Student: The target is the peptidase S24/S26A/S26B/S26C domain-containing protein from Candidatus Firestonebacteria.

Target sequence: MTGHRPICFMGDFPGVNKKIARDIIADEIINKGSIRIKVFGGSMSPTIRANSKIKIINSKQVKVGSIICYKTRSWFLIHRITGMNNKTGLITVEGDSKDSVVHKINKSDIIGVVEENMYNKIMHVVSKVERSLNIRP

Starting minibinder: MSKFEKLKAKIREWKSKFKNLPPGGKLTVYLDKDGDIVFMYSVNGKPILVIPFPPEEYGGNADGLEELNQ

Tutor: All structures and binding effects discussed here are predicted by computation, and none is measured.

Student: What does N20L do to the starting binder?

Tutor: With N20L, predicted binding is weaker. The binder's loop residue N20 only grazes target I20, and with leucine there the complex has no reliable modelled arrangement. Leucine might seem a good neighbour for isoleucine, so that faint contact does not explain the loss.

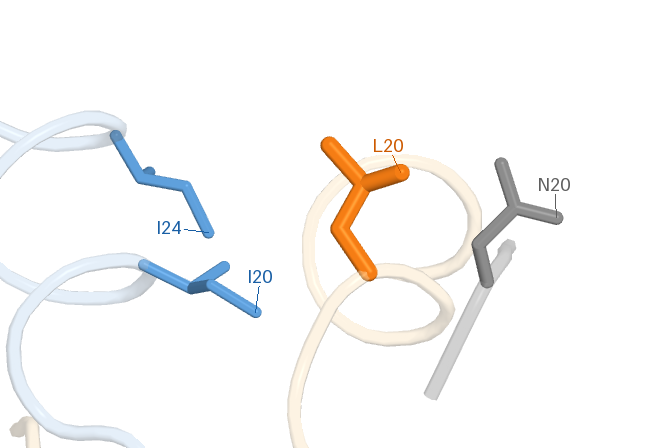
Binder replacement N20L near target I20 and I24, with the old side chain gray, the new one orange and target residues blue. These views use one predicted model apiece and draw its polar contacts as dashes; some don't hold up in repeat predictions, and the text doesn't count them.

Student: What about W14E, in the binder's first helix?

Tutor: W14E is predicted to be very harmful. The tryptophan rests against I24 and E28 on a target helix, and without it the binder cannot be placed with confidence. Glutamate probably fails because it removes a broad nonpolar surface and brings negative charge toward target E28.

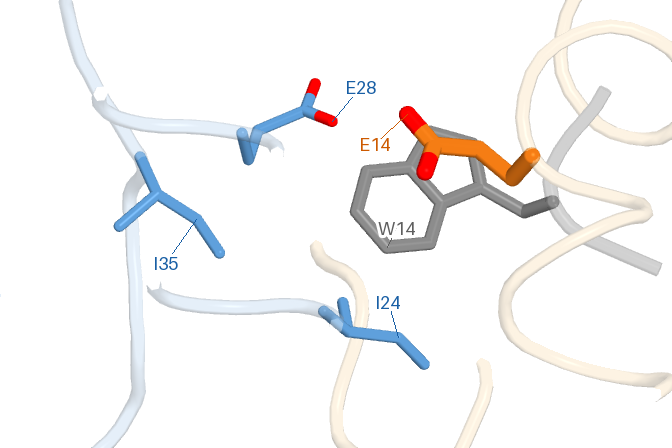
W14E laid onto the parent's pose, with target I24, E28 and I35.

Student: And V43A together with P47R?

Tutor: The variant with V43A and P47R is predicted to bind much worse. Binder V43, in the second strand, brushes target N17, while P47, in the third, lies against target F40. No dependable pose emerges for the variant. Losing the contact between the proline and phenylalanine rings may matter, but either replacement could be responsible.

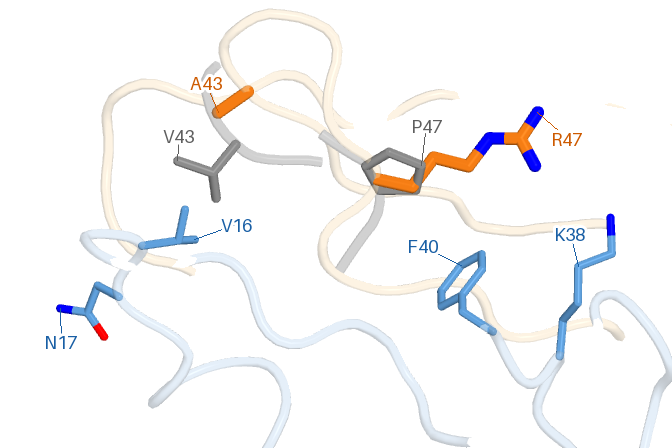
P47R and V43A laid onto the parent's pose, with target V16, N17, K38 and F40.

Student: How does W14K with L49I fare?

Tutor: Predicted binding is far weaker with W14K and L49I, and the binder's placement becomes uncertain. In the parent, W14 covers target I24 and E28, and L49 reaches from the third strand to target A21 and I25. Opposite charges at binder position 14 now both accompany large losses, which suggests a need for the ring, although this pair does not isolate it.

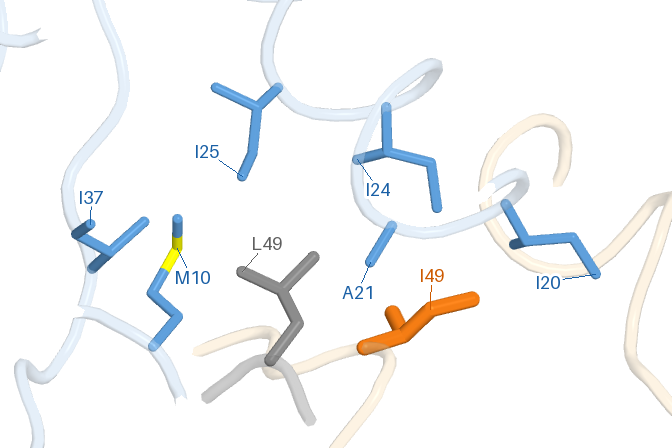
L49I laid onto the parent's pose, with target residues including A21, I24 and I25.

Student: What happens with D32A?

Tutor: D32A is predicted to be strongly harmful. D32, in the binder's first strand, forms a salt bridge with target K53, as do binder D34 and D36. Alanine offers neither charge nor side-chain hydrogen bonding, and the variant has no trustworthy pose. This acidic cluster may help anchor the starting design.

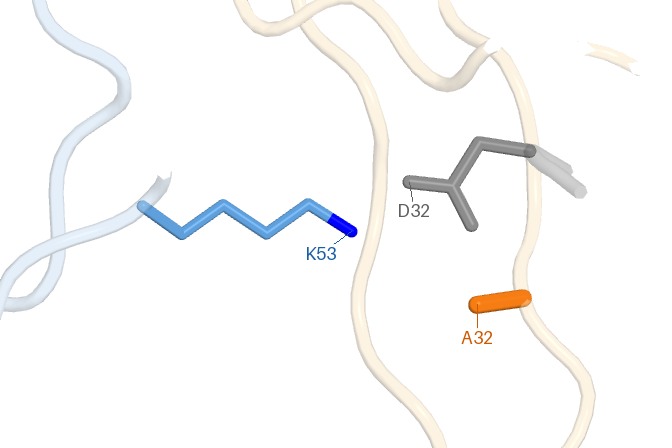
D32A laid onto the parent's pose, beside target K53.

Student: What does P22A do in the binder's loop?

Tutor: P22A makes predicted binding much stronger, and this variant becomes the parent. Proline touches target I20, whereas alanine meets target V16. Binder L21 gains a backbone hydrogen bond with target N17 and a contact with A21, and binder P23 reaches target G15, though binder L49 leaves target I25. Removing proline's backbone constraint plausibly lets the loop settle along the target.

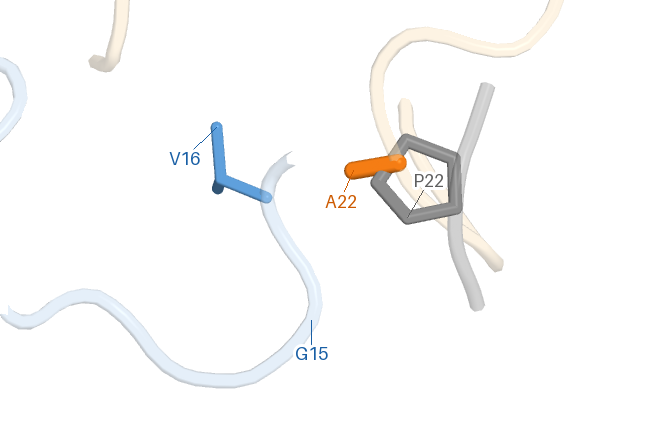
P22A near target G15 and V16, with the old binder laid onto the new pose.

Student: On that parent, what about D36N?

Tutor: The D36N variant is predicted to bind worse. Aspartate in the binder's second strand pairs with target K53, while asparagine holds no lasting contact. Its shape is similar, so the missing charge is the likely cause. Helix pairings also shift: binder K10 replaces K17 at target E28, and binder E13 loses target K32.

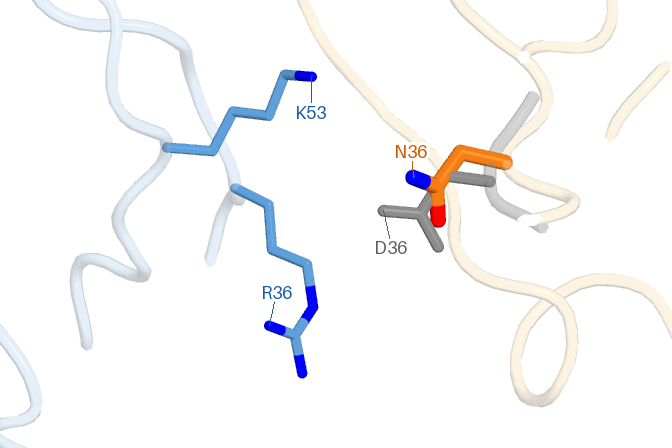
D36N with target R36 and K53.

Student: And the same exchange nearby, D32N?

Tutor: D32N weakens predicted binding. The salt bridge to target K53 dwindles to a glancing touch, binder D34 loses its bridge to that lysine, and binder P23 leaves target G15. Together with D32A, this suggests that the negative charge is useful here and polarity alone is insufficient.

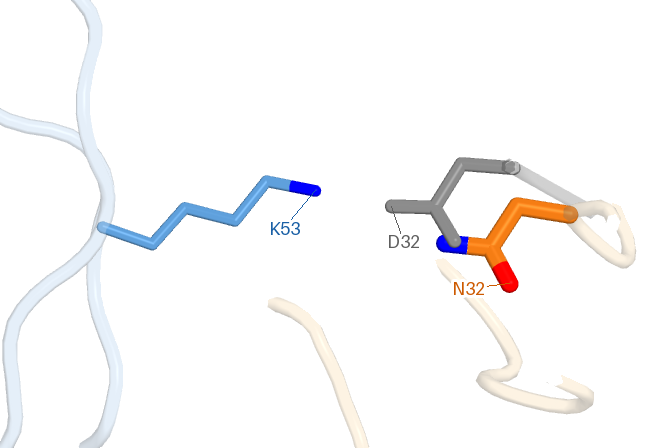
D32N beside target K53.

Student: What comes of combining K17R and N20K?

Tutor: Together, K17R and N20K are predicted to be very harmful. Arginine keeps lysine's contact with target I24 and salt bridge with E28, and the new K20 leans on target I20. However, binder F18, L21 and A22 lose their contacts with target I24, I20 and V16, respectively. The longer side chains may displace useful nonpolar packing, though their shares cannot be separated.

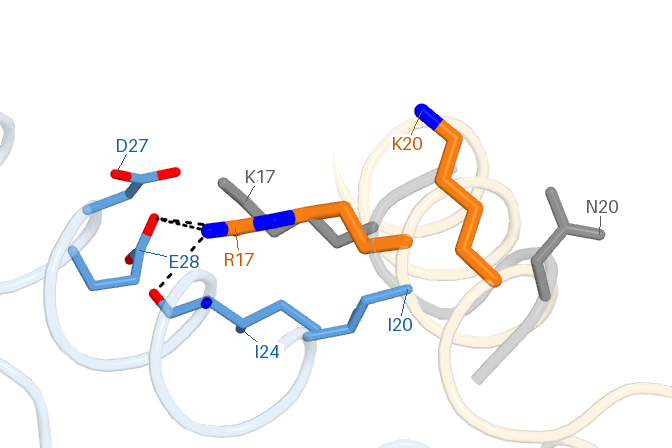
K17R and N20K with target I20, I24, D27 and E28.

Student: How does L49F compare with the parent?

Tutor: L49F leaves predicted binding about the same, so the parent keeps leucine. That leucine now touches target F9, and phenylalanine adds target A21 and I25, while binder I51 loses target I37. The gain and loss may offset each other.

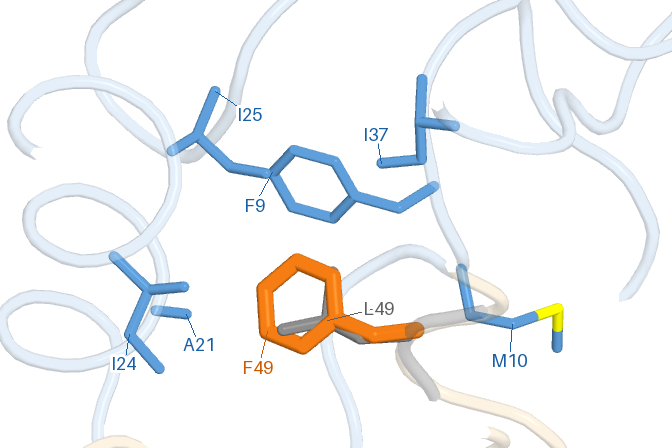
L49F among target F9, M10, A21, I24, I25 and I37.

Student: And L49I by itself?

Tutor: L49I is predicted to be harmless, but brings no gain and is not kept. The side chain trades target F9 for A21, and binder I51 again loses target I37. The position seems to accept various hydrophobic shapes. That points toward W14K as the trouble in the earlier pair, although the parent differs.

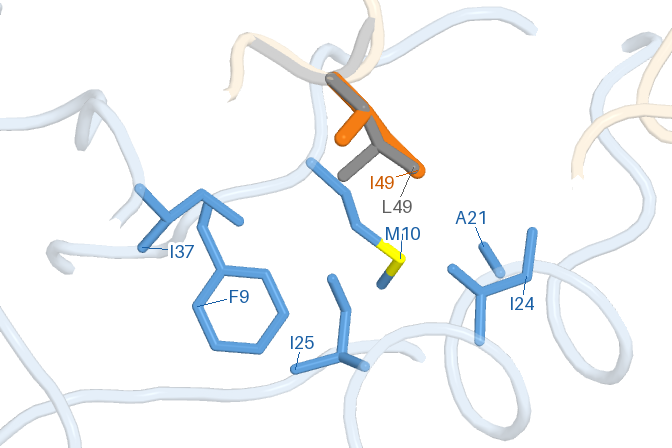
L49I among target F9, M10, A21, I24, I25 and I37.

Student: What about F18L with P54E?

Tutor: With F18L and P54E, the variant is predicted to bind far worse. Leucine still meets target I24, and glutamate keeps proline's contact with target R36 while adding a salt bridge. Binder D36 also pairs with that arginine, but binder P23 and P52 lose target G15 and I37, and binder K10 approaches the like charge of target K32. These mixed changes neither clearly explain so large a loss nor single out a replacement.

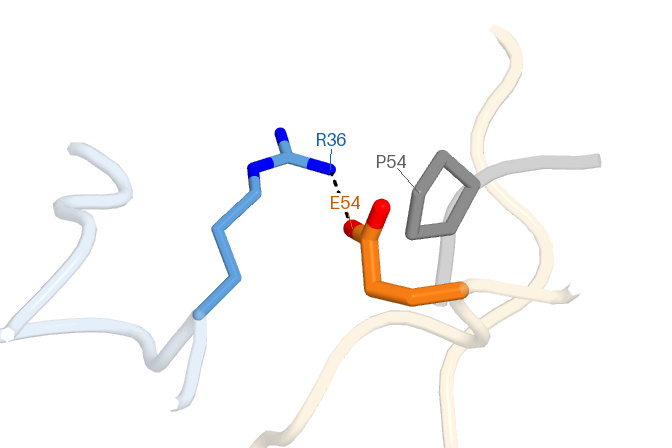
P54E beside target R36.

Student: What does P52V do in the binder's third strand?

Tutor: P52V is predicted to be helpful, and joins P22A in the parent. Valine retains proline's contacts with target R36 and K53, gives up I37, and forms a backbone hydrogen bond with R36. Proline lacks a backbone NH, so replacing it probably improves pairing with the target strand. Elsewhere, binder F18 gains target A21, binder K10 takes over from K17 at target E28, and binder E13 loses target K32.

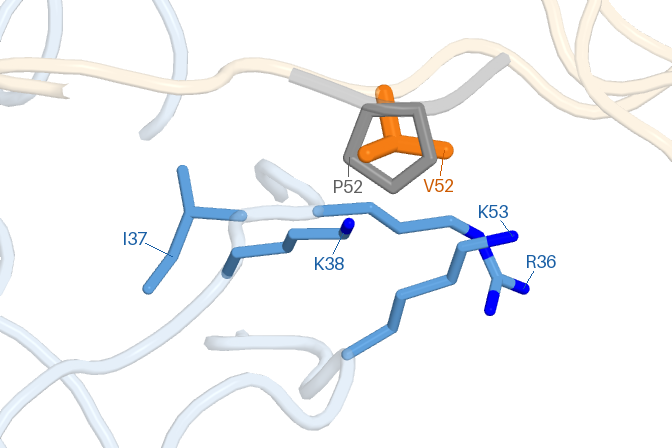
P52V with target R36, I37, K38 and K53.

Student: What happens with A22S and V52F together?

Tutor: Predicted binding is stronger with A22S and V52F, and both are carried forward. Serine, like alanine in this parent, only skims target V16, and also brushes N17. Phenylalanine preserves valine's backbone bond and packing and extends to target I37 and K38, while binder I51 regains target I37. Broader coverage of that strand may explain the gain, but neither replacement is isolated. Binder D32 and D34 lose their bridges to target K53, so those appear dispensable in this setting.

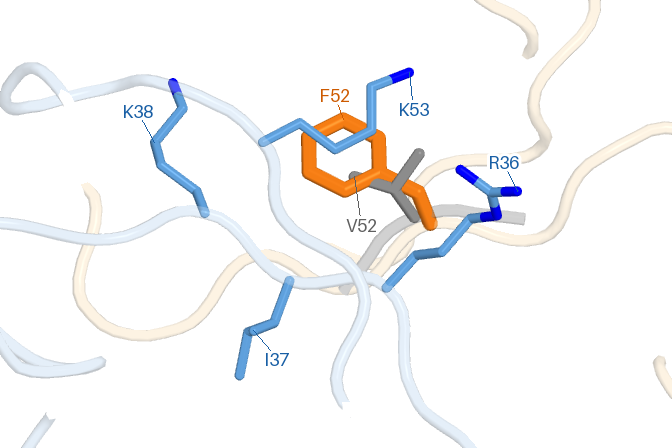
V52F with target R36, I37, K38 and K53.

Student: How about the charge reversal K46E?

Tutor: K46E is predicted to be harmful. Lysine in the binder's third strand lies against target F13, whereas glutamate finds no stable partner. A long, positively charged side chain plausibly suits an aromatic ring better than a shorter acid does. The bridge from binder K10 to target E28 also disappears.

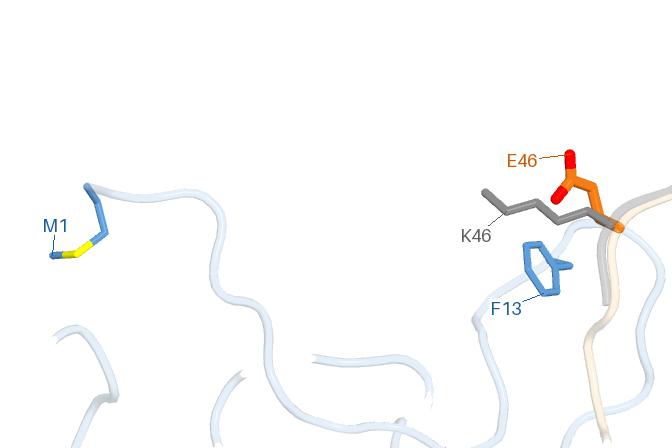
K46E with target M1 and F13.

Student: And I48R, along the same strand?

Tutor: I48R gives much weaker predicted binding. Isoleucine sits against target M10 and F13, while arginine keeps only F13, and binder K10 again parts from target E28. This nonpolar patch probably accommodates a compact hydrophobic group more readily than a charge that needs water.

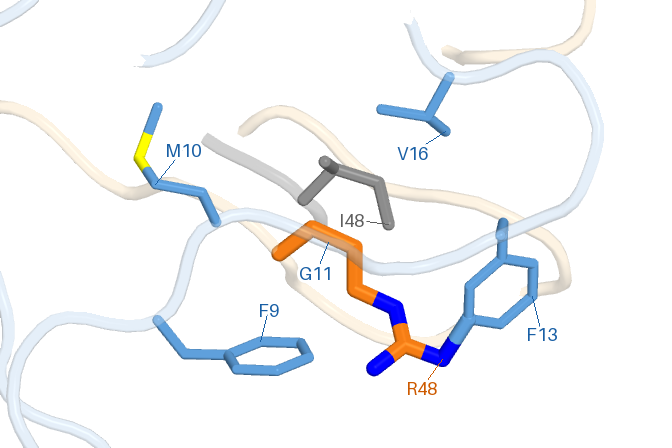
I48R with target F9, M10, G11, F13 and V16.

Student: What does K17R do alone?

Tutor: The K17R variant is predicted to bind worse. In this parent, lysine rests on target I20. Arginine instead packs against target I24, hydrogen bonds to its backbone and pairs with E28. Meanwhile binder K10 loses target E28, and binder F18 loses target I20, so the new interactions seem to come at the expense of existing ones.

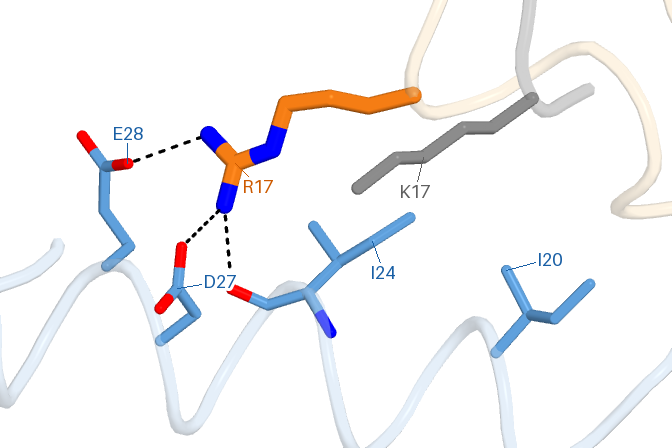
K17R with target I20, I24, D27 and E28.

Student: What is the effect of E57Q?

Tutor: Predicted binding is far weaker with E57Q. The binder's loop glutamate forms a salt bridge with target K32, while glutamine makes no persistent contact. Their sizes are similar, which implicates charge, though binder K17 and F18 also slip off target I20.

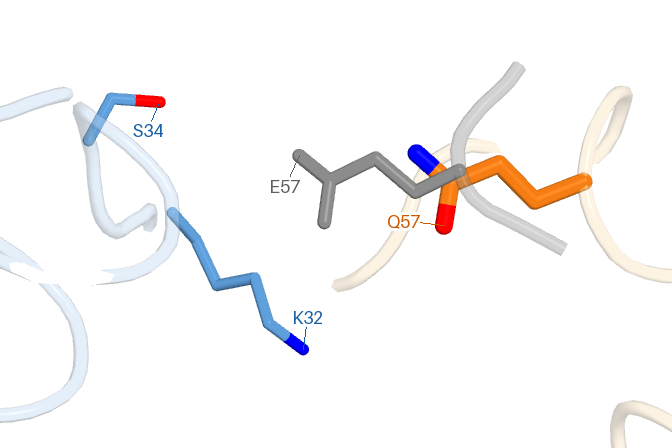
E57Q with target K32 and S34.

Student: Which design comes out best overall?

Tutor: The variant from A22S and V52F, which differs from the start by P22S and P52F. It is predicted to bind much better than the starting design, with a confidently modelled interface.

Its sequence: MSKFEKLKAKIREWKSKFKNLSPGGKLTVYLDKDGDIVFMYSVNGKPILVIFFPPEEYGGNADGLEELNQ

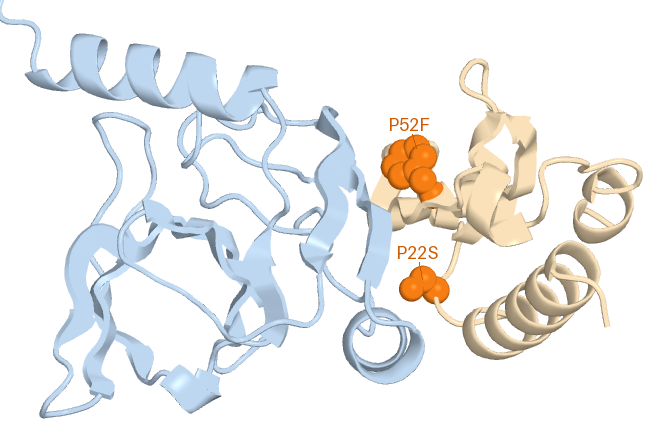
The final complex, with the target pale blue, the binder pale orange and side chains that differ from the start as orange spheres.

Student: So what does this target want from a binder?

Tutor: The predictions favor a largely hydrophobic binder strand paired with the target's own, with backbone bonds from binder V50 and F52 to target K38 and R36. Along it, binder I51 covers target I35 and I37, I48 covers target M10 and F13, and K46 lies on target F13. Binder position 49 tolerates leucine, isoleucine or phenylalanine.

Against the target helix bearing I20, I24 and E28, they favor keeping the binder's aromatic W14 and F18, with lysines at 10 and 17, followed by a loop with L21 and a small residue at 22. Acidic binder residues D36 and E57 complement target K53 and K32, and binder D32 is worth retaining.

They argue against proline at binder positions 22 and 52, charge at 14 or 48, an acid at 46, leucine at 20, and neutralizing those acidic residues. They also discourage arginine at 17, where a new salt bridge appears to cost its neighbours more than it adds.